User: The target is an anti-sigma factor antagonist from Streptomycetaceae.

Target sequence: MAPLAVEVRRTPSNAAVCTLSGDLDIETLEPAREALDHLLAQRPPALVVDLGRVDFCDSSGLNLLLQTRMAAAEADLPFHLAALSGPVRHLLELTGAKAVFTIHDTVDAALPADR

Starting minibinder sequence: MKIIILEGGNFVDAMAVVKDEALAEGMKALLKARAEQRARRKGWRKVEVHATITPLDKELDLYFVSVYITRIRQ

Backbone model:
Amino acid sequence: MAPLAVEVRRTPSNAAVCTLSGDLDIETLEPAREALDHLLAQRPPALVVDLGRVDFCDSSGLNLLLQTRMAAAEADLPFHLAALSGPVRHLLELTGAKAVFTIHDTVDAALPADR
Amino acid sequence: MKIIILEGGNFVDAMAVVKDEALAEGMKALLKARAEQRARRKGWRKVEVHATITPLDKELDLYFVSVYITRIRQ
């Protein structure tokens, strides 16, 4: 079982960035769920999930991303995915779920223009 | 309709996207049967099953259905 590292930060414009590294799966995802729930509760002007270092993602990981998207929409909070790794991009393409997310090539591209 | 199955040493993860909420329950049963068949072929006698249906796009009536099977020793 590979661990999942979760790093959170707030940008100068106060956007929240959650960076996930490692495996995002049924056994590793709970710290990510907790971090994302906490960030949503802060109601930042935007929430960005950086997926560039995710080595593996299963259906539980995808469910977390979908559930976070729904919670953000309920809170009228812009929600973005950024820097998809190959494994994440492939899963999103195979499932067709890519179409429901706002996806950027980089975290910087997902952030508000105000610095 | 595309069924995707991911497998490792201790898990089988079957998933699909379906249109129509009523069809999602049928797909969940189908995925469960497929994942359990994979587990039987691997020789797993006891398993834990987690199944979910999550809205993907409510306007298009699309649902993400998954069945995750993990191996239980004994």
């Amino acid at each position: 079982m590979a661990p999942l590292a979760v790093e959170v930060r707030r940008t100068p414009s106060n956007a929240a960035v959650c960076t996930l590294s490692g495996d995002l799966d049924i056994e590793t995802l709970e710290p990510a769920r907790e971090a994302l729930d906490h960030l949503l509760a802060q109601r930042p002007p935007a929430l960005v999930v950086d997926l560039g270092r995710v080595d593996f993602c299963d259906s539980s990981g995808l469910n977390l991303l979908l559930q976070t998207r729904m919670a953000a929409a309920e809170a009228d909070l812009p929600f973005h995915l950024a820097a998809l790794s190959g494994p994440v991009r492939h899963l999103l393409e195979l499932t067709g779920a890519k179409a429901v997310f706002t996806i950027h090539d980089t975290v910087d591209a997902a952030l508000p223009a105000d610095r | 309709m595309k069924i995707i199955i991911l497998e490792g040493g201790n898990f089988v993860d079957a998933m699909a996207v379906v249109k129509d909420e009523a069809l999602a329950e049928g797909m969940k049963a189908l995925l469960k049967a497929r994942a359990e068949q994979r587990a039987r072929r691997k020789g797993w006698r006891k398993v834990e099953v987690h199944a979910t249906i999550t809205p993907l796009d409510k306007e298009l009536d699309l649902y993400f259905v998954s069945v995750y099977i993990t191996r239980i020793r004994q």

Advisor: All structures and binding changes here are computed predictions, not measurements.

User: Assume the binder has glutamine in place of Met15. Is binding predicted to drop?

Advisor: Yes, it is predicted to drop sharply. Met15, on the binder's second strand, rests against the target's Ser59 and Leu91. Glutamine keeps only Ser59, which suggests that a polar amide is a poor partner for the nonpolar leucine. The starting design remains the incumbent.

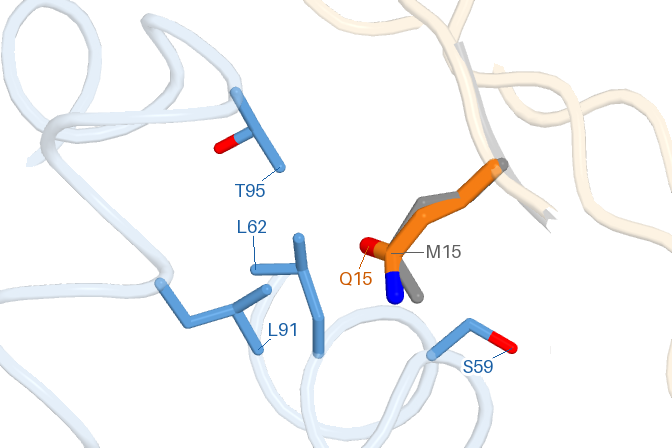
Glutamine (orange) in place of Met15 (gray), with target residues Ser59, Leu62, Leu91 and Thr95 in blue. Only one of the repeated predictions is pictured each time, with dashes for its possible hydrogen bonds; a bond that most other predictions lack is treated as absent in the text.

User: With isoleucine in place of Val17, what outcome would you anticipate?

Advisor: A decline in predicted binding, so valine stays. On the second strand, valine touches the target's Thr95, and isoleucine also reaches Gly96 and Ala97. However, binder Thr54, Leu56 and Ser66 lose their respective contacts with target Leu66, Ala97 and Asn63. The extra bulk may unsettle the fit elsewhere.

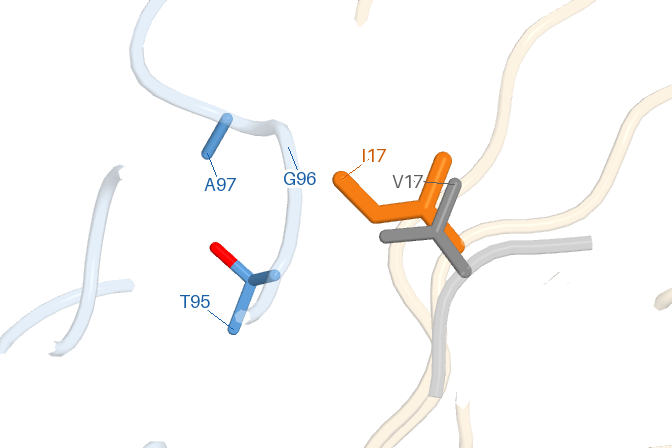
Isoleucine in place of Val17, with target Thr95, Gly96 and Ala97.

User: Does the variant with tyrosine in place of Phe64 gain or lose affinity?

Advisor: It is predicted to lose a great deal. Phe64, on the fourth strand, nestles against the target's helical residues Ser59, Leu62, Asn63 and Leu66. Tyrosine keeps these and adds a hydrogen bond to the Ser59 backbone, but binder Thr52 and Ser66 stop bonding to target Asn63, and binder Thr54 leaves target Leu66. Accommodating the hydroxyl seems to cost more than it returns.

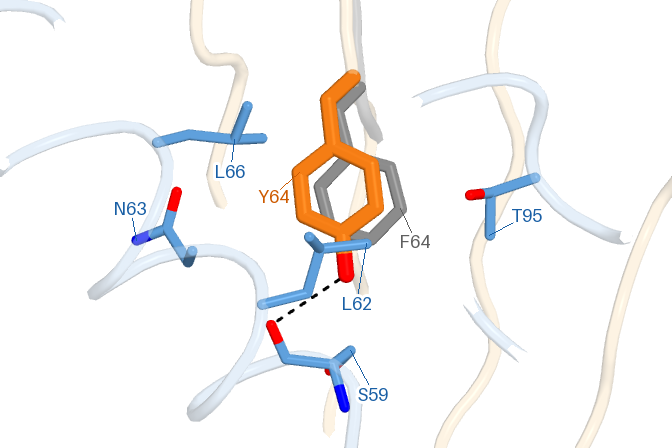
Tyrosine in place of Phe64, with target Ser59, Leu62, Asn63 and Leu66.

User: Briefly, what does methionine in place of Tyr68 do to binding?

Advisor: It improves predicted binding, and this variant becomes the incumbent. Like tyrosine, methionine reaches from the fourth strand to the target's loop residues Ile26 and Asp58, though without the hydrogen bond to Asp58. Binder Phe64 gains contact with target Thr95 as binder Val17 loses it. Binder Leu6 also leaves target Asp58, and binder Thr52 stops bonding to target Asn63. A flexible nonpolar chain may fit here better than a rigid ring.

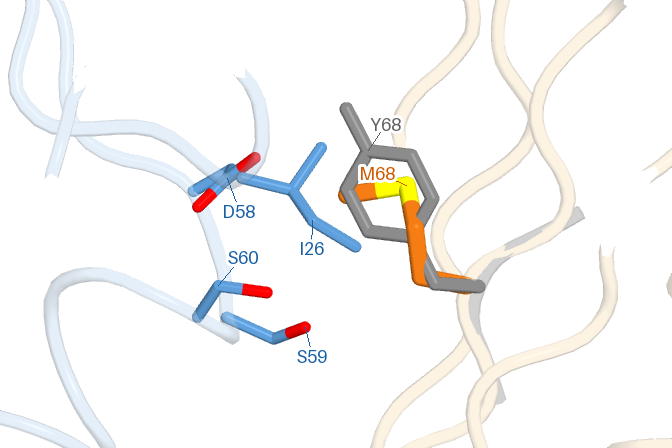
Methionine in place of Tyr68, with target Ile26, Asp58, Ser59 and Ser60.

User: Might the variant with methionine in place of Phe64 bind more poorly?

Advisor: Yes, far poorer binding is expected. Methionine retains the target's Leu62 and Leu66 but gives up Ser59, Asn63 and Thr95. Taken with the tyrosine variant, this suggests that the site needs a broad ring with no added hydroxyl.

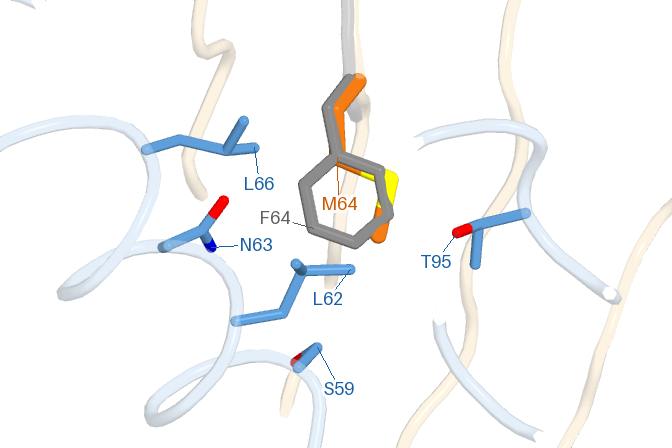
Methionine in place of Phe64, with target Ser59, Leu62, Asn63, Leu66 and Thr95.

User: Does glycine in place of Pro55 leave binding unchanged?

Advisor: No, modelled binding goes down. Proline, on the third strand, leans on the target's Met70, whereas glycine only grazes Met70 and Arg69. Removing the ring takes away nonpolar surface and probably loosens the backbone.

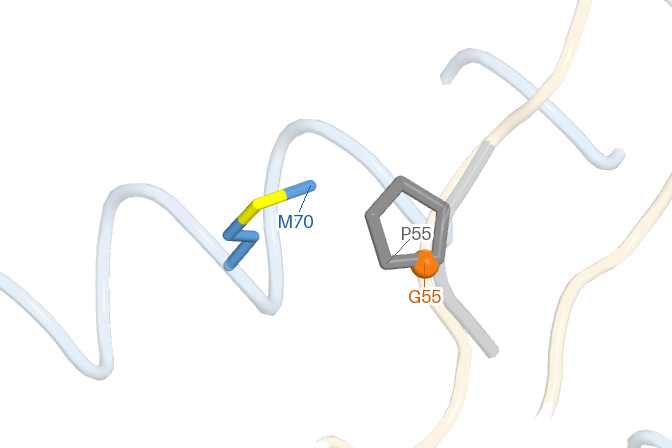
Glycine in place of Pro55, with target Met70.

User: Suppose leucine goes in place of Met68. Is binding predicted to fall?

Advisor: No, it is predicted to rise, and leucine is carried forward. It stays against the target's Ile26 and lets go of Asp58, while binder Thr52 settles against target Asn63. A compact, branched hydrocarbon plausibly suits isoleucine and has little to offer a charged aspartate.

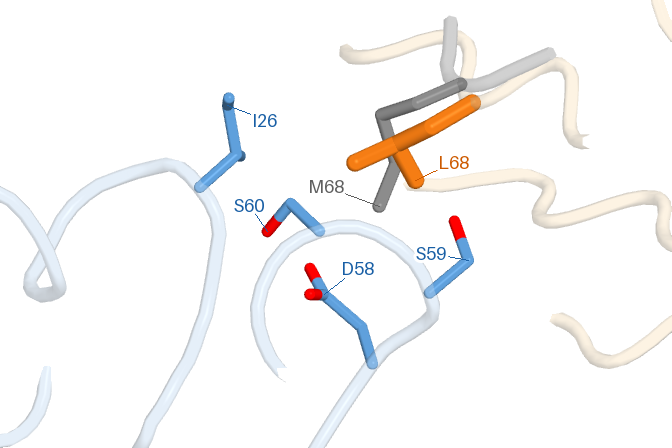
Leucine in place of Met68, with target Ile26, Asp58, Ser59 and Ser60.

User: What would you anticipate from proline in place of Gly9?

Advisor: Essentially no change in predicted binding, so the incumbent stands. Neither residue makes lasting contact with the target from this binder loop, which appears to tolerate stiffening.

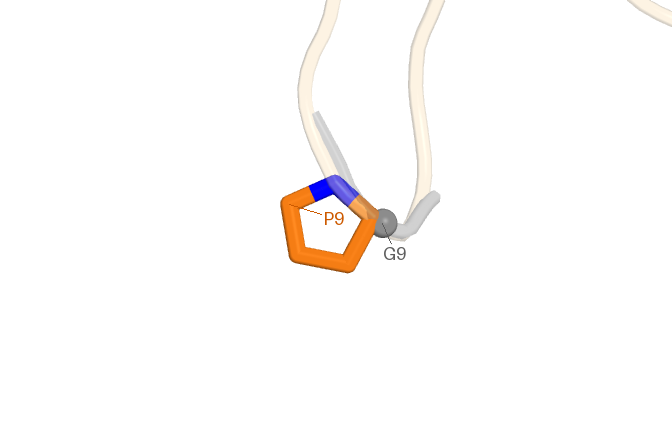
Proline in place of Gly9, with no target residue near enough to draw.

User: Does glutamine in place of Glu7 gain or lose affinity against the incumbent?

Advisor: Neither; computed affinity is about the same, and glutamate stays. This first-strand position does not consistently engage the target with either side chain, which probably explains why its charge matters little.

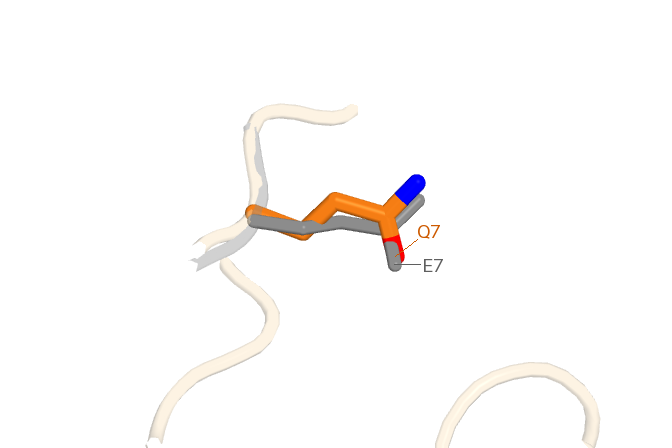
Glutamine in place of Glu7, with no target residue close enough to show.

User: In short, how does valine in place of Asp57 affect binding?

Advisor: It has no clear predicted effect and is not kept. On the third strand, aspartate brushes the target's Arg69, while valine brushes its Val100. A salt bridge appears between binder Lys58 and target Glu74, but brings no evident net benefit.

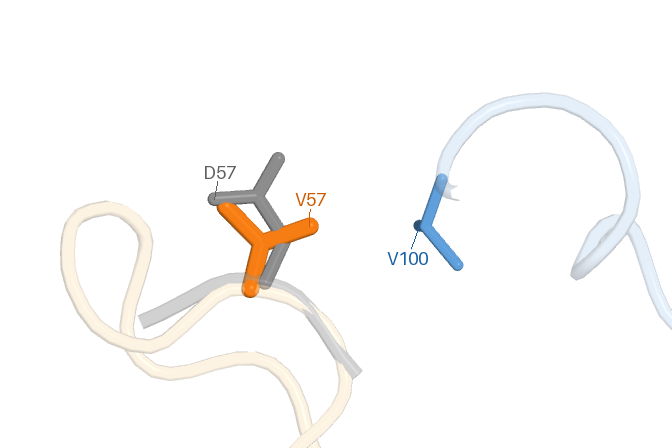
Valine in place of Asp57, with target Val100.

User: Might histidine in place of Phe11 be expected to weaken binding?

Advisor: No, similar binding is expected, and phenylalanine stays. Both rings lie against the target's loop residue Phe56 from the second strand, so either flat surface seems adequate. The variant also brings binder Glu48 near the like-charged target Glu27, without an apparent overall penalty.

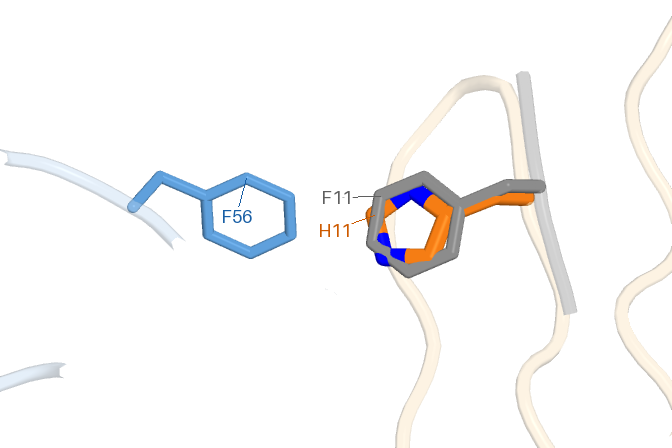
Histidine in place of Phe11, with target Phe56.

User: Is binding unchanged with methionine in place of Lys2?

Advisor: Yes, it is predicted to be about the same, so the incumbent holds. Lysine, in a binder loop, only skims the target's Leu94, and methionine finds no stable partner. A more hydrophobic side chain presumably adds little with nothing to rest against.

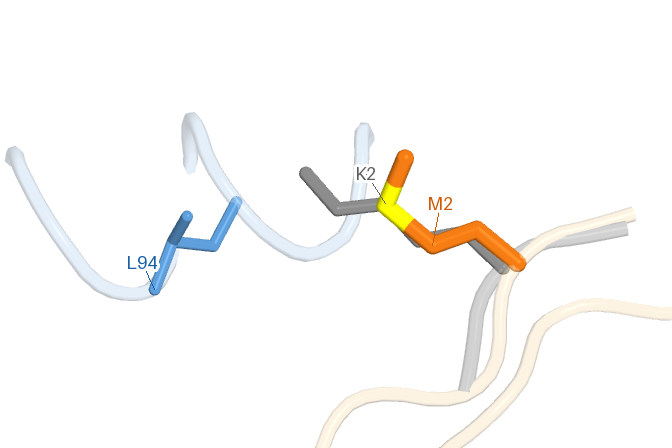
Methionine in place of Lys2, with target Leu94.

User: Assume phenylalanine is introduced in place of Leu68. Is binding predicted to drop?

Advisor: Yes, a steep drop is predicted. The ring touches the target's Ile26 and regains Asp58, and binder Thr52 trades its packing against target Asn63 for a hydrogen bond. Binder Phe11, however, parts from target Phe56. Since methionine also outperforms tyrosine here, aromatic rings may be too bulky or rigid for this spot.

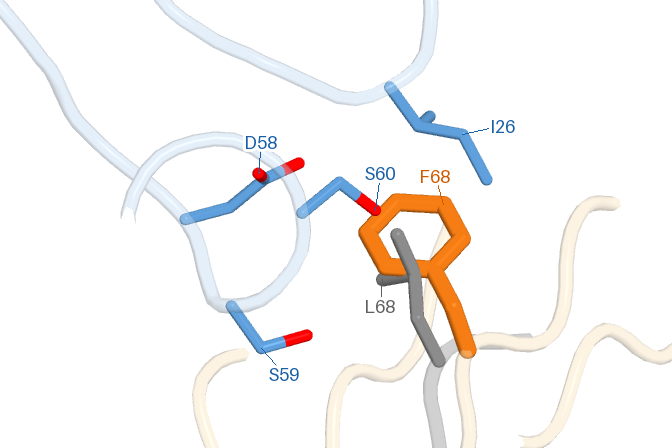
Phenylalanine in place of Leu68, with target Ile26, Asp58, Ser59 and Ser60.

User: What outcome would you expect with histidine in place of Asp13?

Advisor: A large decline in predicted binding. Asp13, on the second strand, sits against the target's Ser59 and hydrogen bonds to both its backbone and its side chain, despite the negative charge of target Asp58 nearby. The histidine variant cannot be placed reliably on the target, so its contacts are unknown. Losing the carboxylate's hold on Ser59 is a plausible cause.

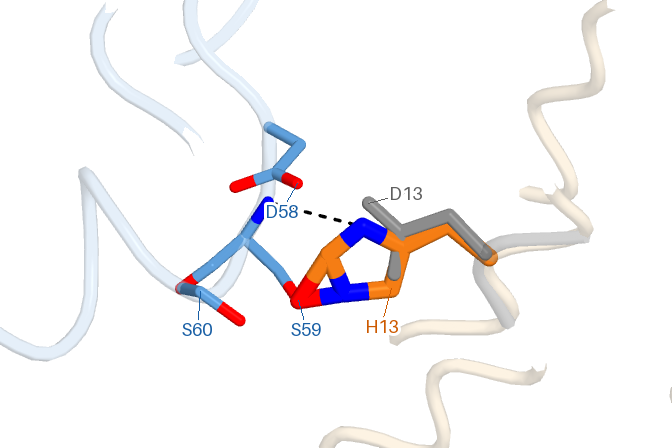
Histidine in place of Asp13, with target Asp58, Ser59 and Ser60.

User: Does the variant with tyrosine in place of Asp13 gain or lose affinity?

Advisor: It loses much of its predicted affinity. Again, no trustworthy arrangement of the complex emerges, leaving no new contacts to interpret. A large ring probably cannot reproduce aspartate's close hydrogen bonding to target Ser59.

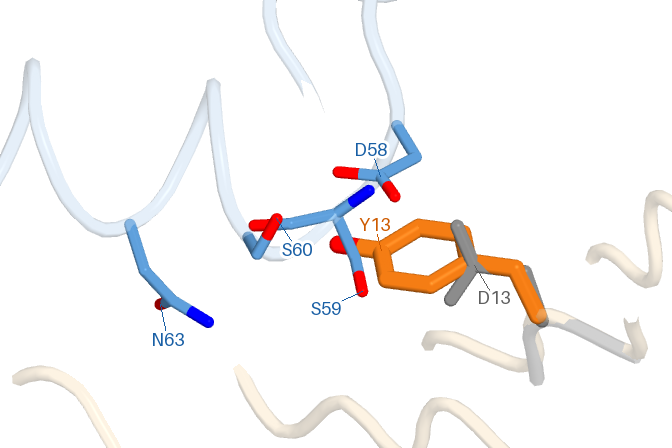
Tyrosine in place of Asp13, laid onto the incumbent's pose, with target Asp58, Ser59, Ser60 and Asn63.

User: Briefly, what about glutamate in place of Asp13?

Advisor: It impairs predicted binding, though less than the rings do. Glutamate preserves the hydrogen bonds to the target's Ser59, but now lies against Asp58 instead of the serine. The longer chain may press its negative charge too close to the target's own.

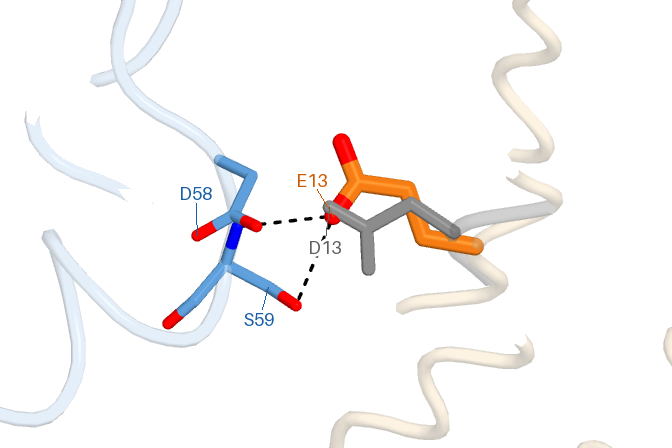
Glutamate in place of Asp13, with target Asp58 and Ser59.

User: Which design comes out best overall?

Advisor: The one with leucine in place of the original Tyr68, reached by way of methionine. That is its only difference from the start. It is predicted to bind better, and its interface is modelled with confidence.

Final sequence: MKIIILEGGNFVDAMAVVKDEALAEGMKALLKARAEQRARRKGWRKVEVHATITPLDKELDLYFVSVLITRIRQ

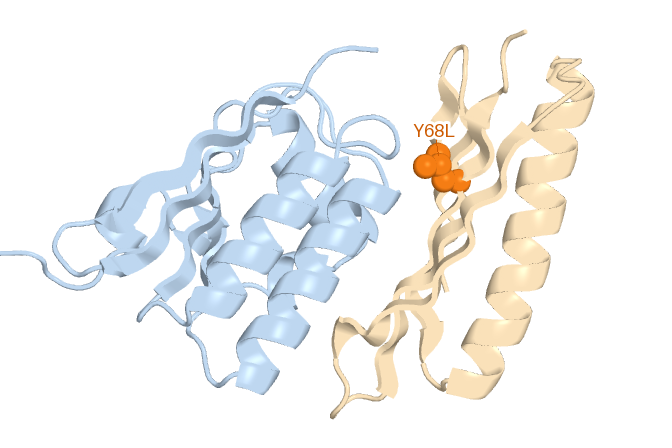
The whole final complex, with the target pale blue, the binder pale orange and the substituted Leu68 side chain as orange spheres.

User: What does this target want from a binder?

Advisor: The predictions favor a face of strands that combines closely fitted nonpolar side chains with a short polar anchor. That means aspartate at binder position 13 for target Ser59, methionine at 15 for target Leu91, phenylalanine at 64 for the target helix bearing Leu62 and Leu66, and leucine at 68 for target Ile26. Proline at 55 is preferred to glycine beside target Met70, while phenylalanine or histidine at 11 serves target Phe56.

In the final model, binder Ile4, His50 and Leu56 add packing, and binder Thr54 and Ser66 hydrogen bond to target Asn63, although no variant tests these positions. The substitutions at binder positions 2, 7, 9 and 57 make little predicted difference.

The predictions argue against rings or a longer acid at 13, a polar amide at 15, extra bulk at 17, a hydroxyl or loss of the ring at 64, and aromatic side chains at 68. They favor preserving the fit of the whole face over adding a local contact that disturbs it.